# Binder notebook: DUF411 domain-containing protein from Methylococcus

The target was the DUF411 domain-containing protein from Methylococcus.

Target sequence: MRRTIFWGLALCVAYPLSAKEKPAPVEATVYRSPTCGCCKRWVEHIQASGFAVKDIVKDDMAAVKRELGVPENLASCHTAVIGGYRIEGHVPAADIRKLLDAKAPLLGLSVPGMPAGTPGMETGGRKDAYSVVGFGPGDSVQSVHDYAGD

Starting binder, 92 residues: SDIIFKILAKIDHYYQMRILRVNEQMRKVRKMLKIVRMIMKILKKMKNPSKKDKRLARREHRRLRRRLRRLKRKLKRLHKKQKIVNILMDLV

Modelled complex:
Amino acid sequence: MRRTIFWGLALCVAYPLSAKEKPAPVEATVYRSPTCGCCKRWVEHIQASGFAVKDIVKDDMAAVKRELGVPENLASCHTAVIGGYRIEGHVPAADIRKLLDAKAPLLGLSVPGMPAGTPGMETGGRKDAYSVVGFGPGDSVQSVHDYAGD
Amino acid sequence: SDIIFKILAKIDHYYQMRILRVNEQMRKVRKMLKIVRMIMKILKKMKNPSKKDKRLARREHRRLRRRLRRLKRKLKRLHKKQKIVNILMDLV
């Protein structure tokens, strides 16, 4: 009994070291139109990943994308601002975290369209191949992460 | 079902892209309406304004207002269709 309790306390000590002082969640400001529903599951995905979502409804998403400098050919349903970066469409939270950690010299990331298998578009069936696209100054565009399809 | 949800989500995306296009077209028309209204204001204050210029400015103003009304109706229809798609997505 006492040896089992001692080992249980050691495990509890390890747990508090990782859990006691969480950093404040990174805020994600998500812009969406009042009638667009495609982003709901993506918002749940990034919340589950630890982002604090501020949901802002806008009647004119074209104005939002223009003001934020999202390239027209990379546009998707919704636009988010996270750590000063533009996050366009169903970008995986892991790729957003990599962007933030690297402090990459980009304006933002985009997943154009709504490929099957992106966060919020998980069907349980076939996945489309897709790329997370980085965009930046001077109309620069680069693939940041390629996801294989089924 | 996941298949039905996927189809509805793509239809939702299709309507969202069309809505973005109509909003941009409306922005351009509103910008032109501001310019035409400014021209009409200037012509009203001139001593000897051209009657032809006044008629052309009023005609252009009416044309742009009609276009804006058509775009507003199109936007309303697109929002209504997208709302129906969202309701269906919530049922699946």
């Amino acid at each position: 009994m006492r040896r089992t309790i001692f080992w249980g306390l050691a495990l509890c000590v390890a747990y508090p070291l990782s859990a006691k002082e969480k950093p404040a969640p990174v805020e994600a400001t998500v812009y969406r139109s009042p009638t667009c529903g495609c982003c709901k599951r993506w918002v749940e995905h990034i919340q589950a990943s630890g982002f604090a979502v501020k949901d802002i409804v806008k009647d004119d998403m074209a104005a939002v994308k223009r003001e934020l400098g999202v390239p027209e050919n990379l546009a998707s349903c919704h636009t988010a601002v996270i750590g000063g970066y533009r996050i366009e469409g169903h970008v995986p939270a892991a790729d957003i975290r990599k962007l933030l950690d690297a402090k990459a010299p980009l304006l933002g990331l985009s997943v154009p369209g709504m490929p099957a298998g992106t966060p919020g578009m998980e069907t349980g069936g076939r996945k489309d191949a897709y790329s997370v696209v980085g965009f930046g100054p001077g109309d620069s565009v680069q693939s940041v992460h390629d996801y294989a399809g089924d | 079902s996941d298949i039905i949800f996927k189809i509805l989500a793509k239809i939702d995306h299709y309507y969202q892209m069309r809505i973005l296009r109509v909003n941009e077209q409306m922005r351009k028309v509103r910008k032109m309406l501001k310019i035409v209204r400014m021209i009409m204001k200037i012509l009203k204050k001139m001593k000897n304004p051209s009657k032809k210029d006044k008629r052309l400015a009023r005609r252009e103003h009416r044309r742009l207002r009609r276009r804006l009304r058509r775009l507003k109706r199109k936007l309303k229809r697109l929002h209504k269709k997208q709302k129906i798609v969202n309701i269906l997505m919530d049922l699946v």

Every structure and binding effect described here was computed; none was measured at the bench.

## 1. K6Q, L20A

Looked at K6Q and L20A today, both on the binder's helix 1. In the starting design, the first current lead, K6 lay against target A116 and T123, while L20 filled a greasy spot by target M61, A62 and K65. Predicted call: the pair reduces binding. Neither new side chain settled into a trustworthy position. A20 is much smaller than leucine, so lost hydrophobic contact may have contributed, but the two mutations were not separated. The current lead stayed.

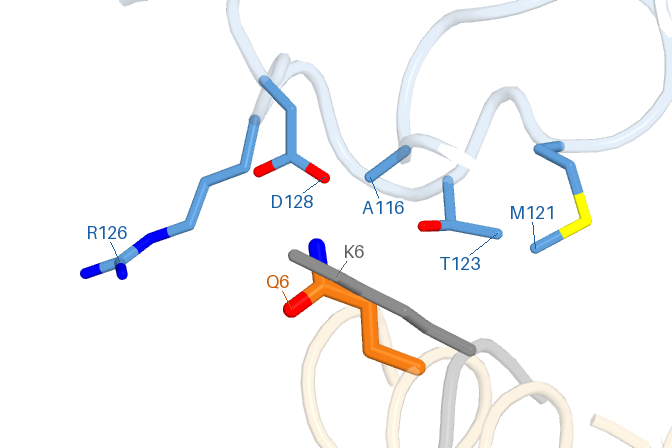
Close-up of K6Q near target A116, M121, T123, R126 and D128, with the old side chain gray, the new one orange and the target blue. Throughout, dashed lines are the polar contacts of just the one model drawn; the discussion ignores those that don't recur across predictions.

## 2. D2F, F5L, L20A, N86F

Here the variant carried D2F, F5L, L20A and N86F. D2, in the loop before helix 1, only grazed target T123; F5 sat on target R41; L20 covered M61, A62 and K65. On helix 2, N86 hydrogen-bonded to the target backbone at T35 and G37. Together the four mutations lowered predicted binding, and the current lead was kept. No dependable pose emerged. Phenylalanine cannot replace the side-chain hydrogen bonds of N86, a plausible share of the loss, though not an isolated one.

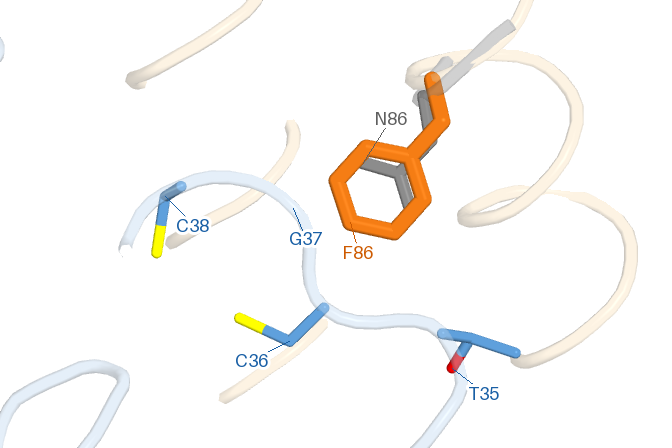
Close-up of N86F, laid onto the earlier design's pose, near target T35, C36, G37 and C38.

## 3. V29T

Note re V29T: V29, late in helix 1, had no lasting contact with the target. The mutation left predicted affinity for the target about as it was, so the current lead did not change. T29 made no lasting contact either. A modest swap away from the interface probably had little to act on.

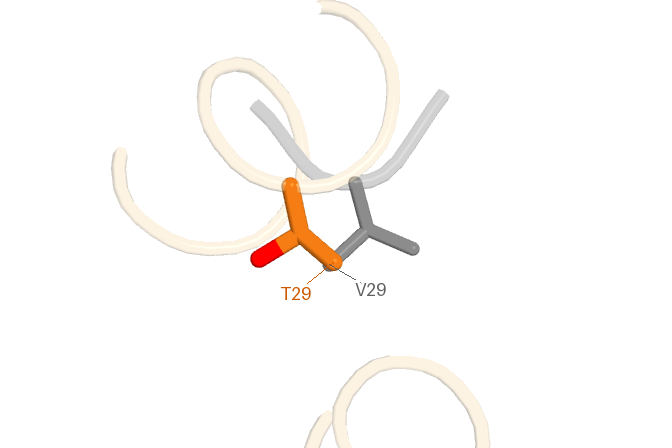
Close-up of V29T, with no target residue close enough to be drawn.

## 4. Q16E, L20F, E24L, R27Q

This variant changed four neighbors along helix 1. Q16 hydrogen-bonded to target S33 and lay on C36 and C77; L20 covered M61, A62 and K65; E24 formed a salt bridge with target R66; R27 also touched R66, despite the like charge. Following Q16E, L20F, E24L and R27Q, the complex with the target was predicted to be less stable, and the current lead stayed. The new side chains had no reliable placement. L24 cannot form the salt bridge to R66, which may have hurt, but the blame cannot be divided.

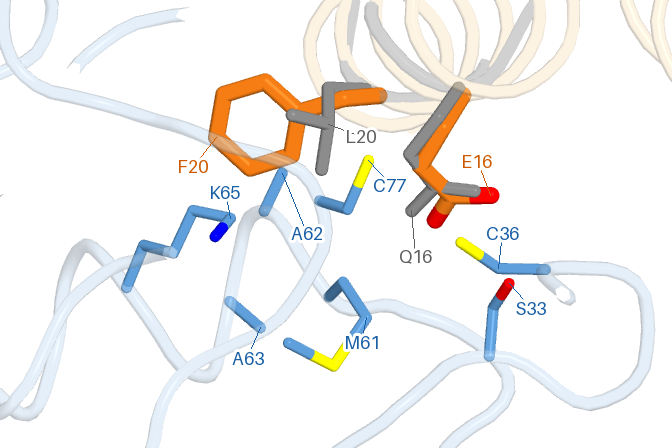
Close-up of Q16E and L20F, laid onto the earlier design's pose, near target S33, C36, M61, A62, A63, K65 and C77.

## 5. L20I

L20 was tested alone this time, starting from its contacts with target M61, A62 and K65.

mutation: L20I | predicted binding call: weakened relative to the running best.

The current lead stayed, and I20 had no dependable pose. Isoleucine is as greasy as leucine and about the same size, but branches closer to the backbone. Side-chain shape therefore seems to matter here as well as hydrophobicity.

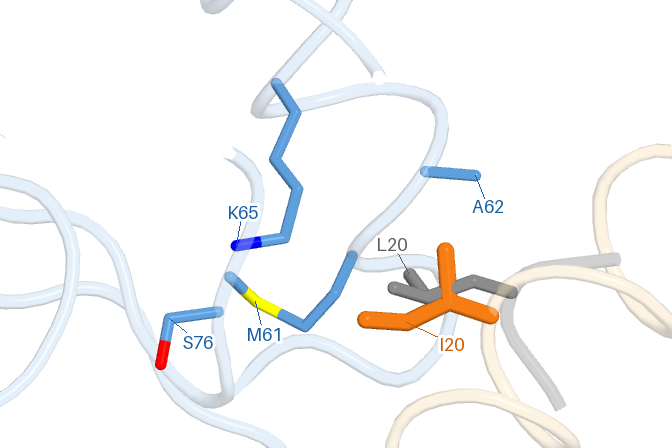
Close-up of L20I near target M61, A62, K65 and S76.

## 6. K10S, R27K

K10 made only slight contact with target M114, and R27 rested on R66, positive beside positive. If K10S and R27K are made, the binder is predicted to bind the target worse. The current lead stayed, and neither new residue could be placed with confidence. K27 keeps the positive charge beside R66, so it offers no obvious relief from repulsion; the contacts do not show which mutation did the harm.

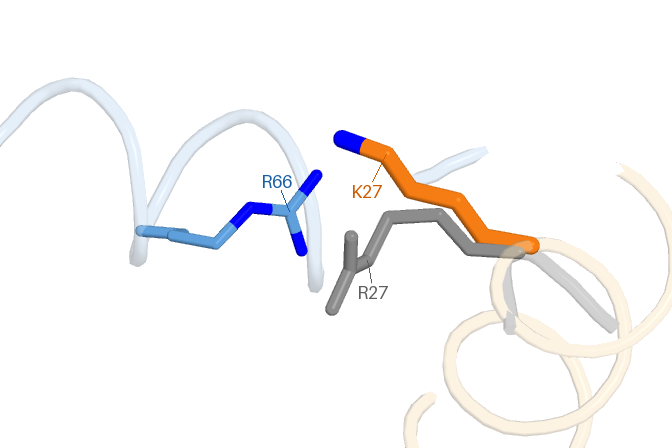
Close-up of R27K, laid onto the earlier design's pose, near target R66.

## 7. F5Q, H13S, N23K, N86Y

Looked at F5Q, H13S, N23K and N86Y today. F5 sat on target R41, H13 on S76, G113 and M114, and N23 on D60, while N86 hydrogen-bonded to the backbone of T35 and G37. Predicted call: the set reduces binding. The current lead stayed, and the new side chains had no trustworthy positions. Q5 gives up the aromatic ring beside R41, one possible cost among four untangled changes.

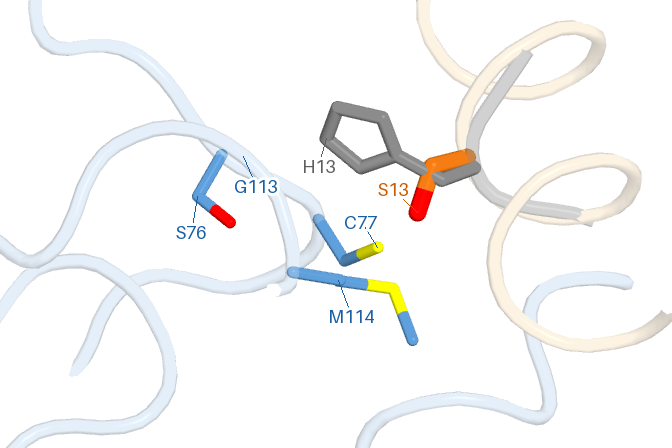
Close-up of H13S, laid onto the earlier design's pose, near target S76, C77, G113 and M114.

## 8. K6V

Here K6V was tried alone. K6 had lain against target A116 and T123. The mutation raised predicted binding by a large margin, and V6 was carried into the new current lead. V6 rested on M121 and T123. Nearby, binder K10 gained contacts with M114 and M121 and a salt bridge with D128, while H79 on helix 2 lost its packing against T35. A compact greasy side chain probably suits M121 better than a charged lysine does.

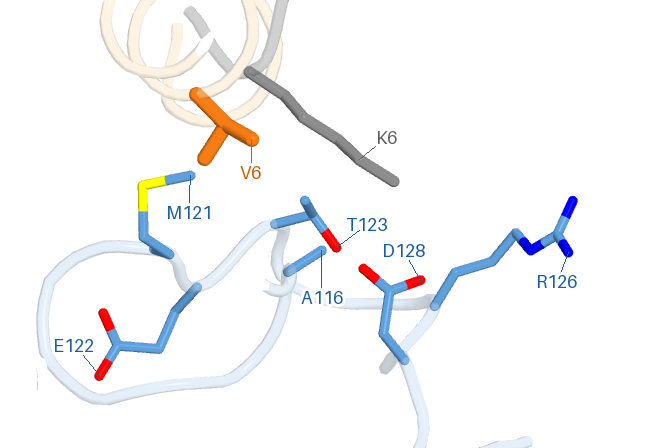
Close-up of K6V near target A116, M121, E122, T123, R126 and D128.

## 9. D2Y, F5M, D12G, R27K

Note re D2Y, F5M, D12G and R27K: in the current lead, D2 formed a salt bridge with target R41 and touched T123. F5 also sat on R41. D12 packed on C36 and C38 and hydrogen-bonded to the backbone of G37 and C38, and R27 lay on like-charged R66. The set strongly weakened predicted affinity for the target, so the current lead stayed. No reliable pose was found. G12 has no side chain to replace those hydrogen bonds, a likely contributor, though not a proven one.

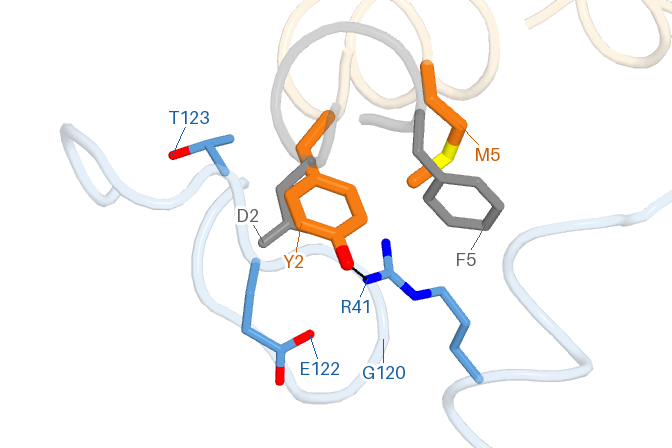
Close-up of D2Y and F5M near target R41, G120, E122 and T123.

## 10. F5M

This variant isolated F5, whose ring sat on target R41. Following F5M, the complex with the target was predicted to be much less stable, and the current lead stayed. M5 still touched R41, but binder D12 lost its packing on C36. Methionine is greasy yet not aromatic, so the ring itself may be what suits the positively charged arginine.

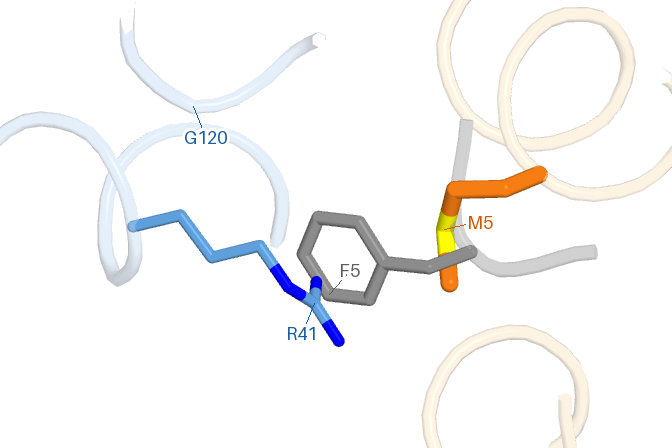
Close-up of F5M near target R41 and G120.

## 11. N23Q

N23, on helix 1, touched target D60.

mutation: N23Q | predicted binding call: improved relative to the running best.

Q23 was carried forward. It hydrogen-bonded to the target backbone at D59 and A62 and packed on D60 and A62. Elsewhere, A9 reached C38, D12 touched G37, and D90 formed a salt bridge with K40. Glutamine has the same amide as asparagine on a longer chain, which probably explains the added reach.

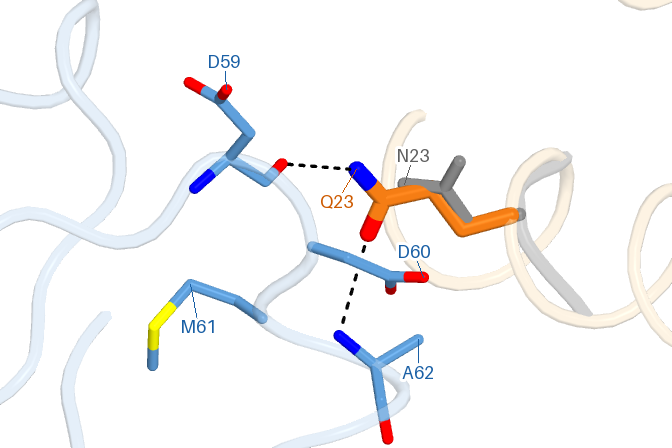
Close-up of N23Q near target D59, D60, M61 and A62.

## 12. D2V

D2 held its salt bridge with target R41 and touched T123. If D2V is made, the binder is predicted to bind the target about equally well. The current lead stayed. V2 kept T123 but lost the salt bridge, and A9 lost C38. The charge pair at this loop position thus seems to add little overall, perhaps because it is exposed to water.

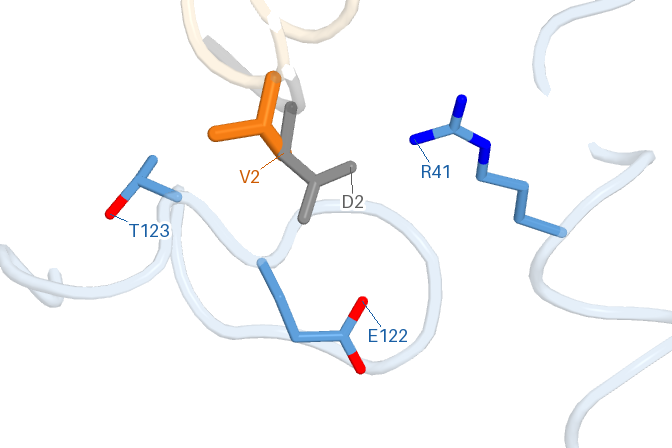
Close-up of D2V near target R41, E122 and T123.

## 13. F5Y, H13N, R27Y, H79R

Looked at F5Y, H13N, R27Y and H79R today. F5 sat on target R41, H13 on S76, G113 and M114, and R27 on R66; H79 hydrogen-bonded to T35. Predicted call: the combination enhances binding. All four mutations joined the current lead. Y5 kept R41, N13 hydrogen-bonded to the backbone of C77 while touching M114, Y27 stayed on R66, and R79 hydrogen-bonded to the backbone of D59. M89 moved from G37 to C38, while A9 lost C38 and D12 lost G37. Y27 removes a like charge beside R66, a reasonable part of the gain, but the four share the credit.

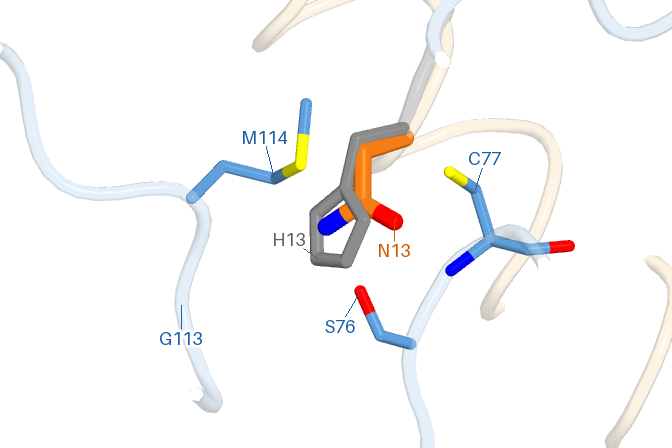
Close-up of H13N near target S76, C77, G113 and M114.

## 14. I3E, Q16E

Here I3E and Q16E went in together. I3, at the start of helix 1, barely met target T123; Q16 packed on C36 and C77. The pair raised predicted binding, and both mutations were carried forward. E3 packed on T123 and formed a salt bridge with R126. E16 kept C36 and C77 and hydrogen-bonded to S33, and R79 gained contacts with S33 and P34. The new charge pairing at E3 probably helped, though E16 was not tested apart from it.

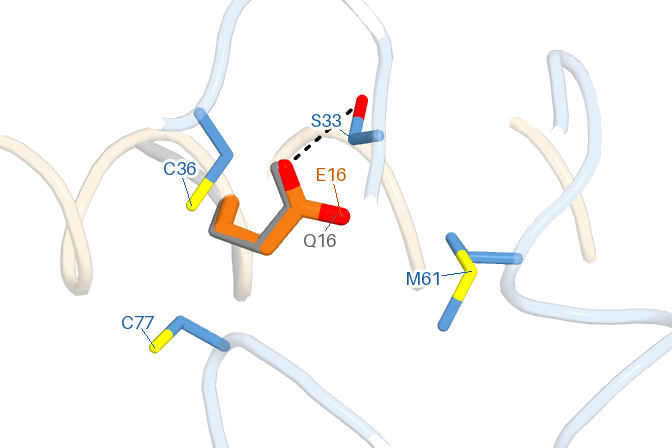
Close-up of Q16E near target S33, C36, M61 and C77.

## 15. Y5W, E16H, R79Q, Q82H

Note re Y5W, E16H, R79Q and Q82H: Y5 sat on target R41; E16 hydrogen-bonded to S33 and packed on C36 and C77. R79 hydrogen-bonded to S33 and the backbone of D59 and touched P34, while Q82 hydrogen-bonded to T35 and packed on T35 and C36. The set weakened predicted affinity for the target, and the current lead stayed. W5 kept R41. H16 lost S33 and C36 but met M61 and the backbone of S76 and C77; H82 kept only T35. Q79 had no lasting contact, and E3 lost both T123 and R126. Shorter, uncharged Q79 may simply not replace arginine's reach.

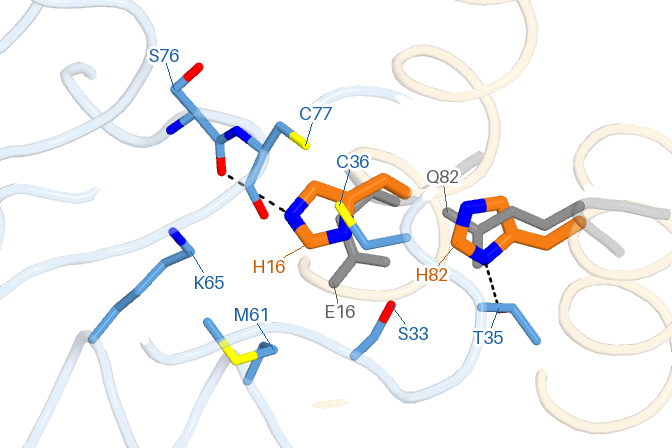
Close-up of E16H and Q82H near target S33, T35, C36, M61, K65, S76 and C77.

## 16. E3K, Y5W, A9K, K10R

All four positions lie early in helix 1. E3 paired with target R126 and touched T123, Y5 sat on R41, and A9 on M121. K10 packed on M114 and M121 and paired with D128, with like-charged R126 close by. Following E3K, Y5W, A9K and K10R, the complex with the target was predicted to be much less stable, and the current lead stayed. K3 barely met T123. W5 kept R41 and K9 gained several contacts, including hydrogen bonds to H90 and the backbone of C38. R10 kept D128 but lost M121. Reversing the charge that had paired with R126 is a likely cost; the added contacts did not rescue the set.

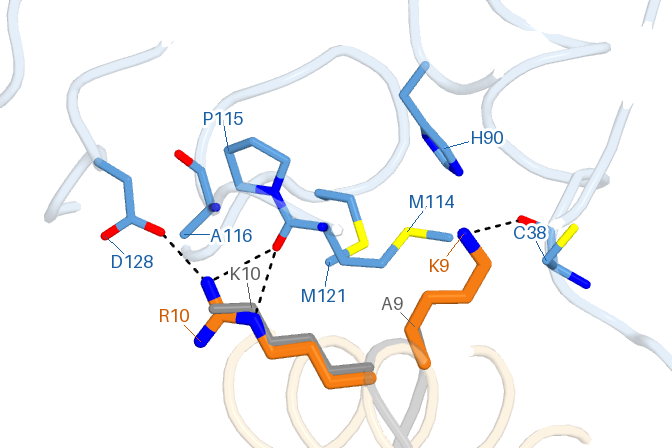
Close-up of A9K and K10R near target C38, H90, M114, P115, A116, M121 and D128.

## 17. L20Y

L20 still covered target M61, A62 and K65.

mutation: L20Y | predicted binding call: about unchanged relative to the running best.

The current lead stayed. Y20 kept A62 and K65, gave up M61, and reached E72 and A75. E24 gained A62, and R79 gained a hydrogen bond to T35. The larger ring probably made up in new contacts for what it lost at M61.

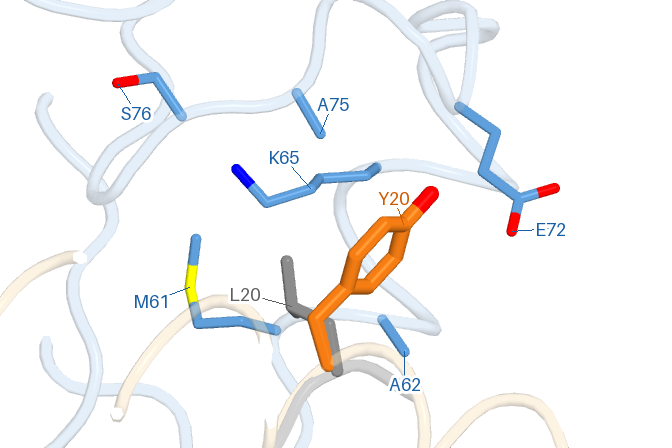
Close-up of L20Y near target M61, A62, K65, E72, A75 and S76.

## Where the lead ended up

The best design was the variant from entry 14, predicted to bind far better than the start. It carries I3E, F5Y, K6V, H13N, Q16E, N23Q, R27Y and H79R.

Final sequence: SDEIYVILAKIDNYYEMRILRVQEQMYKVRKMLKIVRMIMKILKKMKNPSKKDKRLARREHRRLRRRLRRLKRKLKRLRKKQKIVNILMDLV

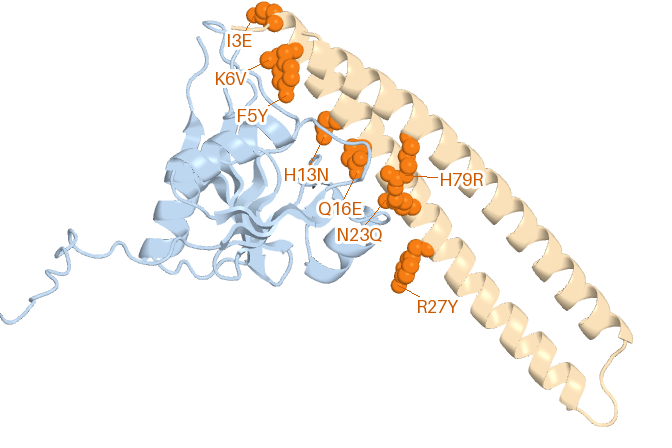
The whole final complex, target pale blue and binder pale orange, with side chains that differ from the start shown as orange spheres.

## What this target wants from a binder

The predictions favor a helix 1 that changes character along its length. Position 6 wants a small greasy side chain against target M121 and T123; this was the clearest single gain. Position 5 favors an aromatic ring on R41: methionine alone was costly, tyrosine came in with a winning set, and tryptophan appeared only in losing sets. Position 20 needs a well-shaped hydrophobic surface by M61, A62 and K65; leucine and tyrosine served about equally, isoleucine did not.

Polar reach matters farther along. Glutamine at position 23 was favored on its own for reaching the backbone around D59 and A62. Glutamate at 3, facing R126, and at 16, near S33, look useful, but they succeeded together. Asparagine at 13, tyrosine at 27 and arginine at 79 also share their credit. The salt bridge from D2 to R41 appears dispensable.

On helix 2, Q82 and N86 are best left alone for their hydrogen bonds around T35, although their replacements failed only in combinations. The same caution applies to D12 near G37 and C38. Avoid adding positive charge near R126 or keeping it beside R66, and do not judge a mutation by its number of contacts: M5 still touched R41, yet was predicted to be much worse.